# Side-chain replacements in a minibinder against a Shimia AsnC family protein

The target is an AsnC family protein from Shimia.

Target sequence: MTTCVFIQIRCKPGTTYRVAEEIALKEIHSELHSTSGDYDLLMKLYIPDGEDVGKFINQHMLDIPNIERTLTTLTFKAF

Starting binder sequence: SMSILEFLASFSQHIKQRTLALIRQGKVEEARELAERGFRVFKKTAAKAIAEAPETGTSKRALIQVRDRGLELFDQAFEAVGEARGN

This is the structural model for those sequences.
């Protein structure tokens, strides 16, 4: 069963387009949204079956410049 | 304040610029891979934005114009890659 994950991303001021560009080039997201509040972007993605969630995210996100913070939310069941 | 029009326009220009920079560094295969990946992402993102835009109004027409300009920029990027591989 694939795991659905949401990641909130806070970008360095003035860099949100550049961060969104790098995320899009990773081709891992199902959705990517610009958001208001303490975070700038919200990414929805599905982790492939058999993958470690933390490892998968780090493999794709760790080298993206200008990310100040992330907050990862695992989901278990949609109603 | 971030709009899908501005993202698409910025994305296509920045990927072309990055492709040309890689060519100048002699990294032609990396340039080709970036242009191909960028093109795949651009087409998918632009198609989704256009499909979701209201049928009436200027936003759909503007998205189509930005998509078409981006396609021209990607054609230029691929032309530059092809010329570099021929040298």
């Amino acid at each position: 069963m694939t795991t659905c994950v949401f990641i909130q991303i806070r970008c360095k001021p003035g860099t949100t387009y550049r961060v969104a560009e790098e995320i899009a080039l990773k081709e891992i997201h199902s959705e990517l949204h610009s958001t208001s509040g303490d975070y700038d972007l919200l990414m929805k993605l599905y982790i492939p079956d058999g993958e470690d969630v933390g490892k998968f995210i780090n493999q794709h996100m760790l080298d993206i410049p200008n990310i100040e913070r992330t907050l990862t939310t695992l989901t278990f069941k949609a109603f | 304040s971030m709009s899908i029009l501005e993202f698409l326009a910025s994305f296509s220009q920045h990927i072309k610029q990055r492709t040309l920079a890689l060519i100048r560094q002699g990294k032609v295969e990396e340039a080709r891979e970036l242009a191909e990946r960028g093109f795949r992402v651009f087409k998918k993102t632009a198609a989704k934005a256009i499909a979701e835009a209201p049928e009436t109004g200027t936003s759909k027409r503007a998205l189509i114009q930005v998509r078409d300009r981006g396609l021209e920029l990607f054609d230029q990027a691929f032309e530059a890659v092809g010329e570099a591989r021929g040298n």

All structures, and the direction of every change in binding, are computed predictions that have not been checked by experiment.

## 1. S3→Y and R18→L

The starting design is the first incumbent, the best design so far, on which each mutant is built. Binder S3 makes a backbone hydrogen bond to target Y17, and binder R18, on helix 1, forms salt bridges with target E21 and E22. The mutant comes out far behind in the prediction. It has no reliable bound position, so its contacts are unknown. Leucine cannot pair with glutamates, a plausible cost, but the effects of the two replacements cannot be separated.

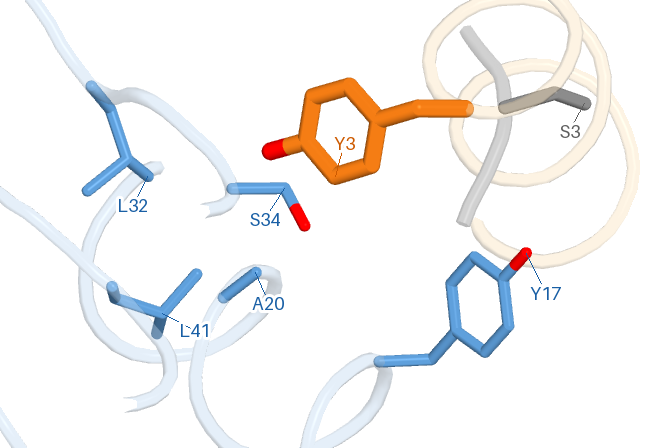
S3→Y, overlaid on the incumbent's pose near target Y17, A20 and S34, with the old side chain gray, the new one orange and target residues blue. Throughout, dashed lines are the polar contacts of just the one model drawn; the description keeps to bonds found in a majority of the models.

## 2. L34→Y and R37→I

Binder L34 and R37, both on helix 2, rest against target L25. The calculation strongly disfavors this pair and cannot place the binder with confidence. Tyrosine may crowd L25, or the branched isoleucine may lack arginine's reach.

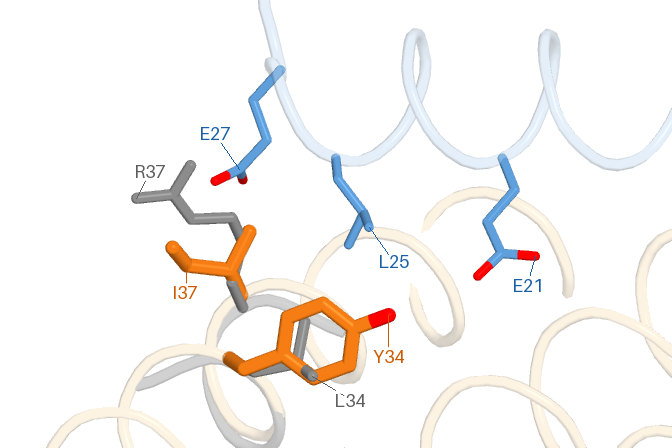
L34→Y and R37→I, superimposed on the incumbent's pose beside target E21, L25 and E27.

## 3. F11→H

On binder helix 1, F11 lies against target E21 and L25. Histidine here comes out behind in the prediction. H11 still touches E21 and adds a hydrogen bond to it, but leaves L25, while binder V41 loses contact with target E27. The new polar bond apparently does not make up for uncovering the hydrophobic leucine.

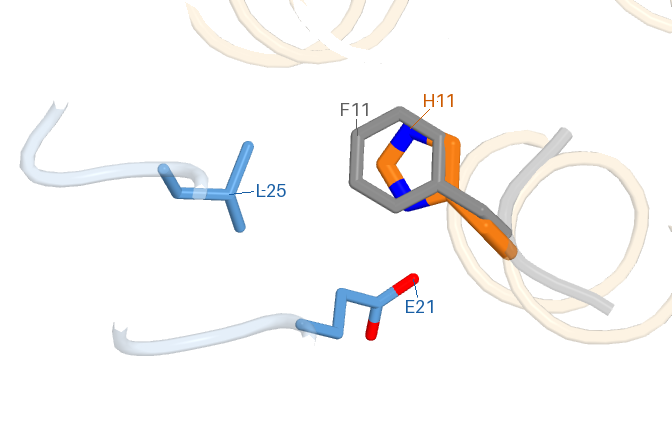
F11→H beside target E21 and L25.

## 4. F11→Y and R18→P

These replacements alter binder F11, which covers target E21 and L25, and binder R18, the charge partner of target E21 and E22. The prediction puts the mutant far behind, with no dependable pose. Proline removes the charge and probably distorts helix 1, since it cannot donate a backbone hydrogen bond. The separate effect of tyrosine is unknown.

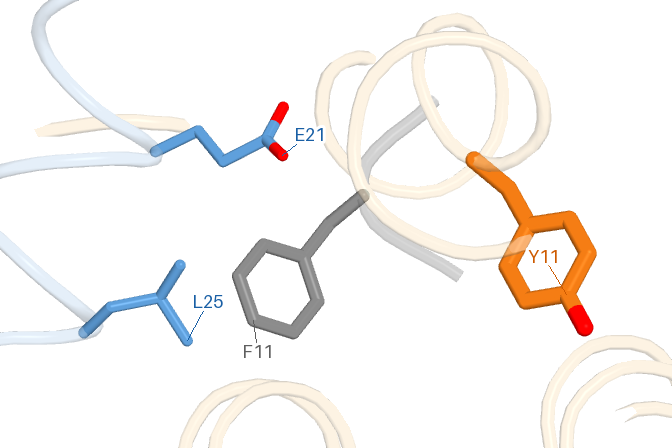
F11→Y, laid onto the incumbent's pose near target E21 and L25.

## 5. R18→H

Binder R18, which bridges target E21 and E22, is now replaced alone. The calculation disfavors the change. H18 makes no lasting contact with the target, and binder F7 loses its contact with target Y17. Histidine is shorter than arginine and mostly uncharged at neutral pH, which suggests that this acidic patch calls for a long, positive side chain.

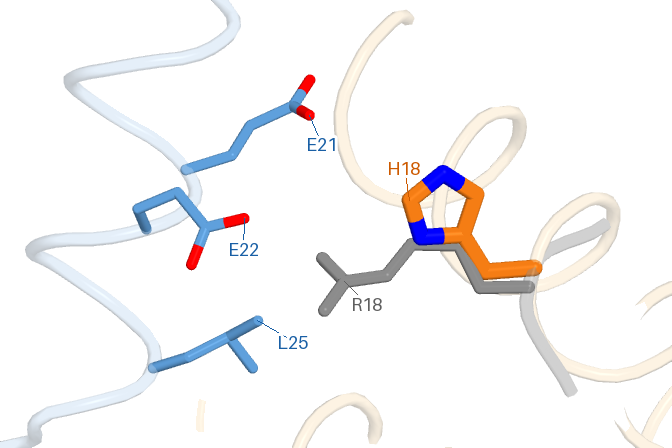
R18→H near target E21, E22 and L25.

## 6. P54→D

Binder P54 sits in a loop and has no persistent contact with the target. The mutant comes out about level in the prediction, and the incumbent stays. D54 does not engage the target either, so its added charge and flexibility probably matter little to the interface.

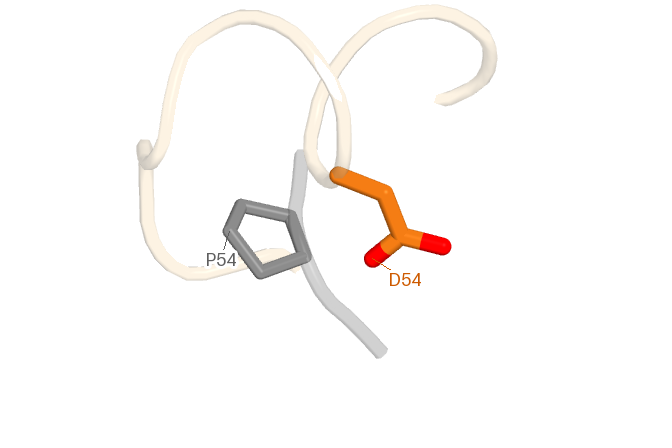
P54→D, with no target residue close enough to draw.

## 7. F7→H

The ring of binder F7, on helix 1, lies across target Y17, A20 and E21. This single replacement is strongly disfavored by the calculation. H7 retains only Y17. Binder M2 also loses target S34, and binder E6 loses both its hydrogen bond and its packing with Y17. A smaller, more polar ring seems a poor match for the surface around A20, and the losses nearby suggest that F7 helps seat the binder's N-terminal end.

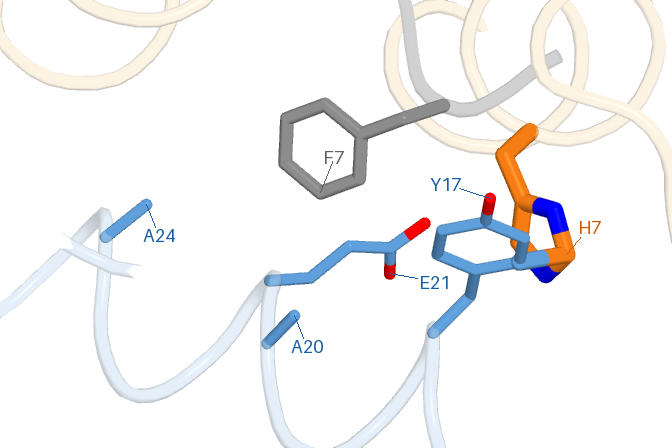
F7→H among target Y17, A20, E21 and A24.

## 8. F11→M and H14→Q

Binder F11 contacts target E21 and L25, and binder H14, a helical turn away, leans on target R18 and E21. In the prediction, the pair comes out behind the incumbent. M11 keeps E21 but misses L25, Q14 only grazes E21, and binder F7 parts from target Y17. The loss of L25 echoes F11→H and may explain part of the result, although glutamine could also contribute.

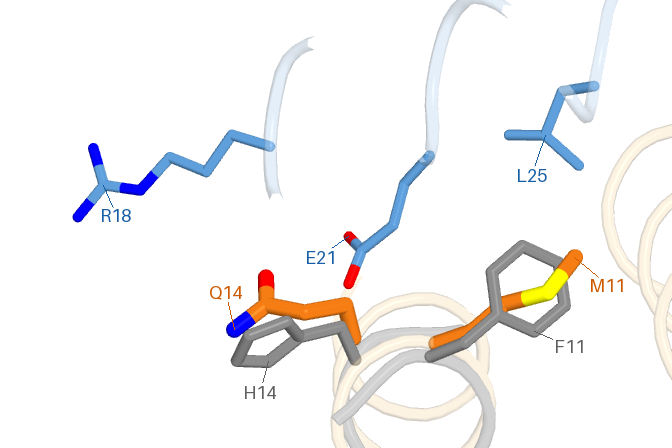
F11→M and H14→Q beside target R18, E21 and L25.

## 9. H14→S and E29→R

Binder H14 touches target R18 and E21, whereas binder E29, on helix 2, has no stable target contact. The mutant comes out ahead in the prediction and becomes the incumbent, carrying both replacements forward. S14 forms a hydrogen bond to E21, and R29 stays out of contact. A small hydroxyl group may fit beside the glutamate better than a ring, while the added positive charge may suit this acidic site from a distance. Neither replacement is tested alone, so neither can take the credit.

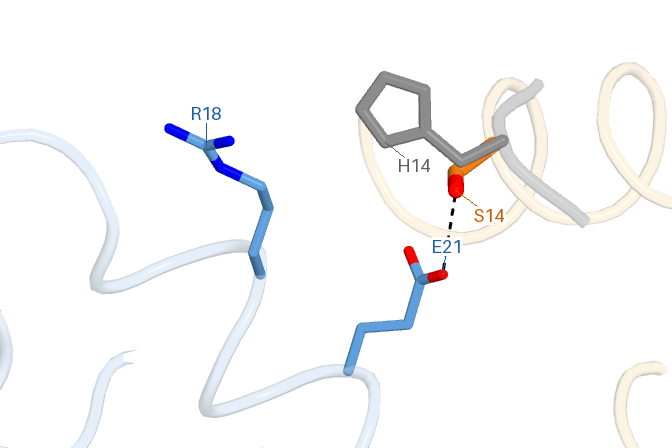
H14→S beside target R18 and E21.

## 10. R37→D

Binder R37 extends from helix 2 to lie against target L25. With aspartate there, the design falls far behind in the prediction, and no trustworthy complex emerges. The short side chain probably cannot cover L25, and its negative charge may be repelled by nearby target E27.

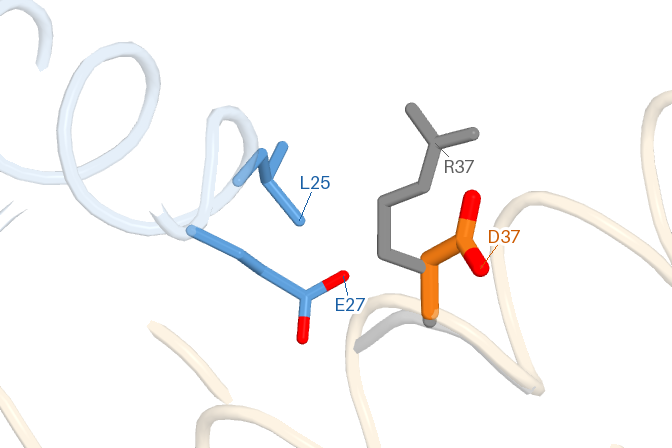
R37→D, overlaid on the incumbent's pose near target L25 and E27.

## 11. A62→L

Binder A62 lies on helix 3 and makes no regular contact with the target. The calculation shows no clear preference, and the replacement is not kept. L62 also stays off the interface, so its extra hydrophobic surface presumably has nothing on the target to cover.

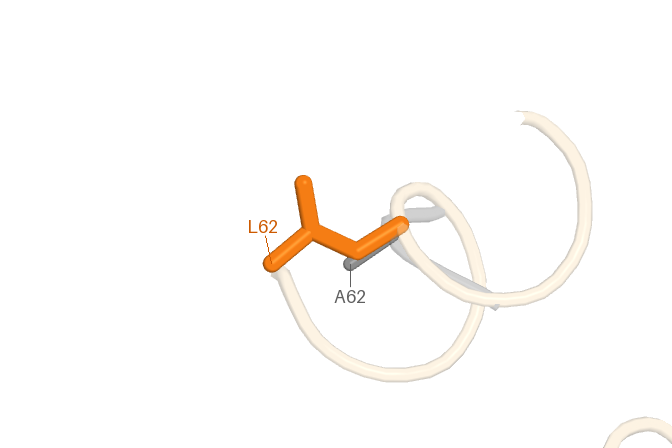
A62→L, with no target residue within drawing distance.

## 12. S10→L

Binder S10, on helix 1, only brushes target Y17 and E21. Leucine is favored by the calculation and joins S14 and R29 in the new incumbent. L10 packs against Y17 and makes a backbone hydrogen bond to it. Binder F11 also gains a backbone hydrogen bond to Y17, and binder S14 now touches that residue. In exchange, binder E6 gives up Y17 and binder M2 leaves target A20. Leucine likely offers the aromatic ring a nonpolar surface that serine is too small to provide.

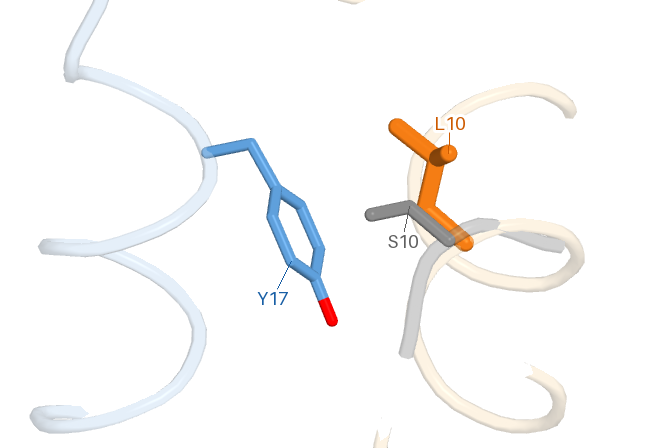
S10→L next to target Y17.

## 13. R18→W and K48→Y

Binder R18 pairs with target E21 and E22, while binder K48, on helix 2, makes only glancing contact with target S30 and E31. This mutant comes out behind in the prediction. W18 settles on target L25, binder L34 loses its contact with that leucine, and Y48 finds no steady partner. Tryptophan may be trading the salt bridges for surface the binder already covers, though a cost from Y48 is not excluded.

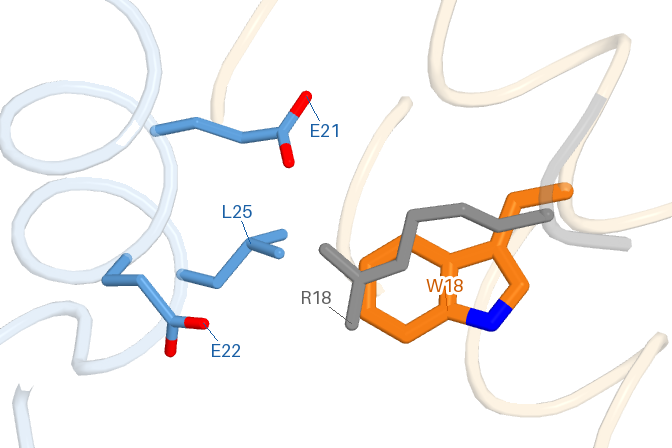
R18→W near target E21, E22 and L25.

## 14. A51→E

Binder A51, on helix 2, has no consistent target contact. Mutant and incumbent are roughly tied in the prediction, so alanine stays. E51 gains no partner and is probably too far from the target for its charge to matter.

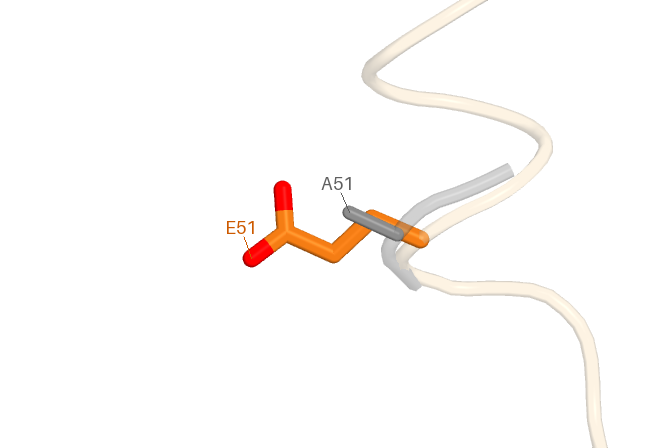
A51→E, with no target residue near enough to appear.

## 15. F7→Y and R18→H

In the incumbent, binder F7 rests on target Y17 and A20, and binder R18 bridges target E21 and E22. The calculation heavily disfavors the combination and yields no credible bound arrangement. R18→H alone costs less, albeit on the starting design, which suggests that tyrosine adds a penalty. As with histidine at position 7, a polar group may be unwelcome against the surface around A20.

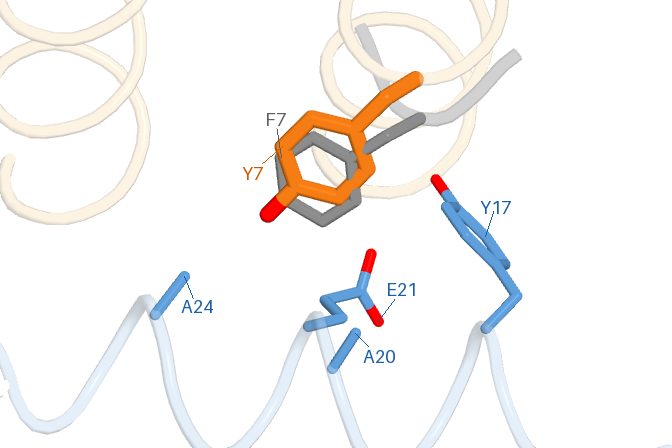
F7→Y among target Y17, A20, E21 and A24.

## 16. M2→W and L10→A

Binder M2, in the N-terminal loop, touches target Y17 and makes a backbone hydrogen bond to target S34. Binder L10 meets Y17 through packing and a backbone hydrogen bond. The mutant comes out far behind in the prediction. W2 keeps the bond to S34 and spreads over target T16, Y17, A20, S34 and L41, but A10 merely skims target E21. Binder F7, F11 and S14 all lose their contacts with Y17, although binder E6 regains one. The broad footprint of tryptophan apparently cannot offset the disruption around Y17, to which either replacement may contribute.

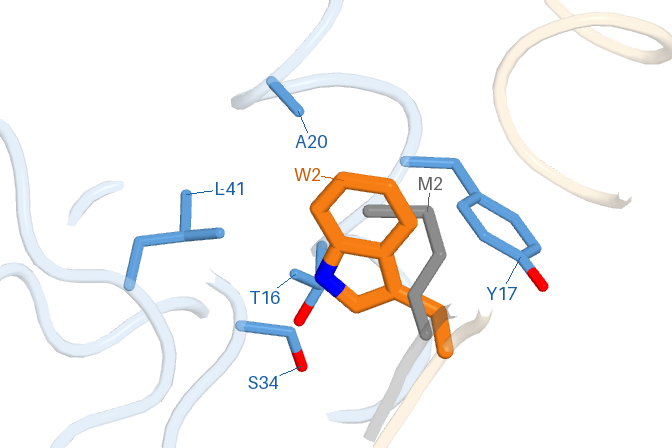
M2→W among target T16, Y17, A20, S34 and L41.

## 17. M2→Y

Here only binder M2 changes, the loop residue that contacts target Y17 and has a backbone hydrogen bond to target S34. Tyrosine is disfavored by the calculation. Y2 preserves both interactions and adds target T16, so the contacts do not explain the result. Flexible methionine may simply fit here more easily than a rigid aromatic ring.

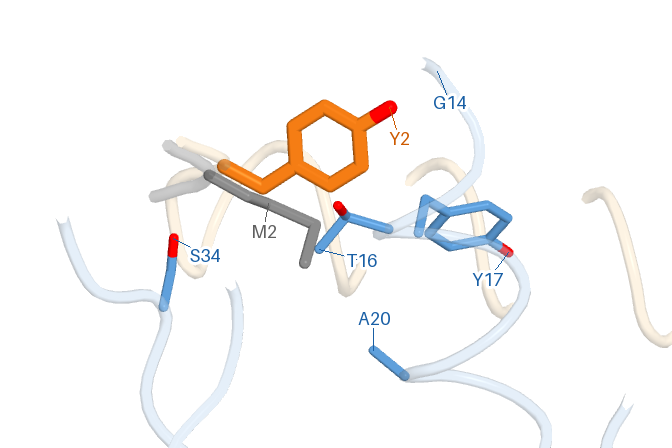
M2→Y near target T16, Y17, A20 and S34.

## 18. S14→R and V41→M

Binder S14 touches target Y17 and forms a hydrogen bond to target E21, while binder V41, on helix 2, sits against target A24 and E27. The prediction leaves this mutant far behind the incumbent. R14 contacts target Y17, R18 and E21, forming a salt bridge with E21 but bringing its positive charge close to that of target R18. M41 keeps valine's partners and adds target H29. Binder F11 gains A24, and binder R37 loses target L25. Charge repulsion, crowding by methionine, or both may outweigh the new salt bridge.

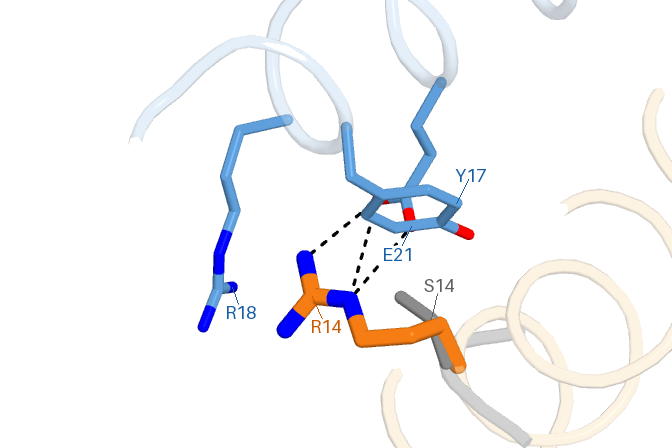
S14→R beside target Y17, R18 and E21.

## The final design and what the target favors

The best design carries S10→L, H14→S and E29→R. It comes out far ahead of the start in the prediction, and its interface is modelled with confidence.

Final binder sequence: SMSILEFLALFSQSIKQRTLALIRQGKVREARELAERGFRVFKKTAAKAIAEAPETGTSKRALIQVRDRGLELFDQAFEAVGEARGN

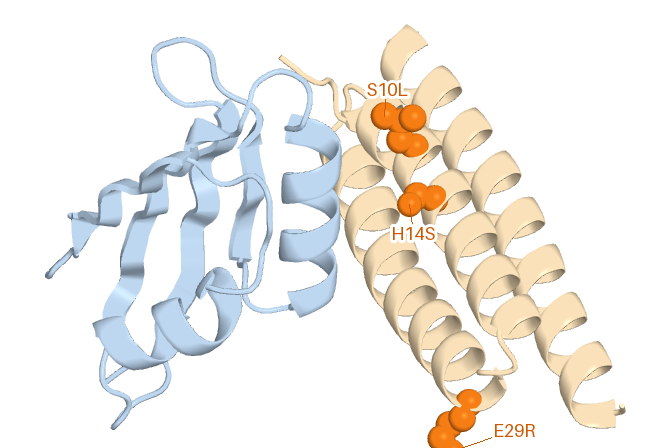
The whole final complex, with the target pale blue, the binder pale orange and the side chains that differ from the start shown as orange spheres.

The predictions favor a binder that covers target Y17, A20, A24 and L25, along one helix, with nonpolar side chains. On binder helix 1, single replacements support phenylalanine at position 7 against Y17 and A20, leucine at 10 against Y17, and phenylalanine at 11 against target E21 and L25. Binder I15, L34 and V41 complete this surface in the model, though none is tested alone. At binder position 2, methionine is preferred to tyrosine.

Around this core, the predictions favor long, positive side chains facing the target's glutamates: binder R18 for E21 and E22, and binder R37 and the unvaried R40 for E27. Binder position 14 lies near both target E21 and target R18 and appears to suit a small, neutral hydrogen bond donor such as serine, although that evidence comes only from paired replacements.

The calculations argue against polar rings at binder positions 7 and 11, removing the positive charge at 18, placing an acid at 37 and, less certainly, placing arginine at 14. The replacements at binder positions 51, 54 and 62, away from the interface, make little predicted difference. Mutants whose bulkier side chains reach more of the target can still come out behind, so added contact alone is a poor guide to predicted binding.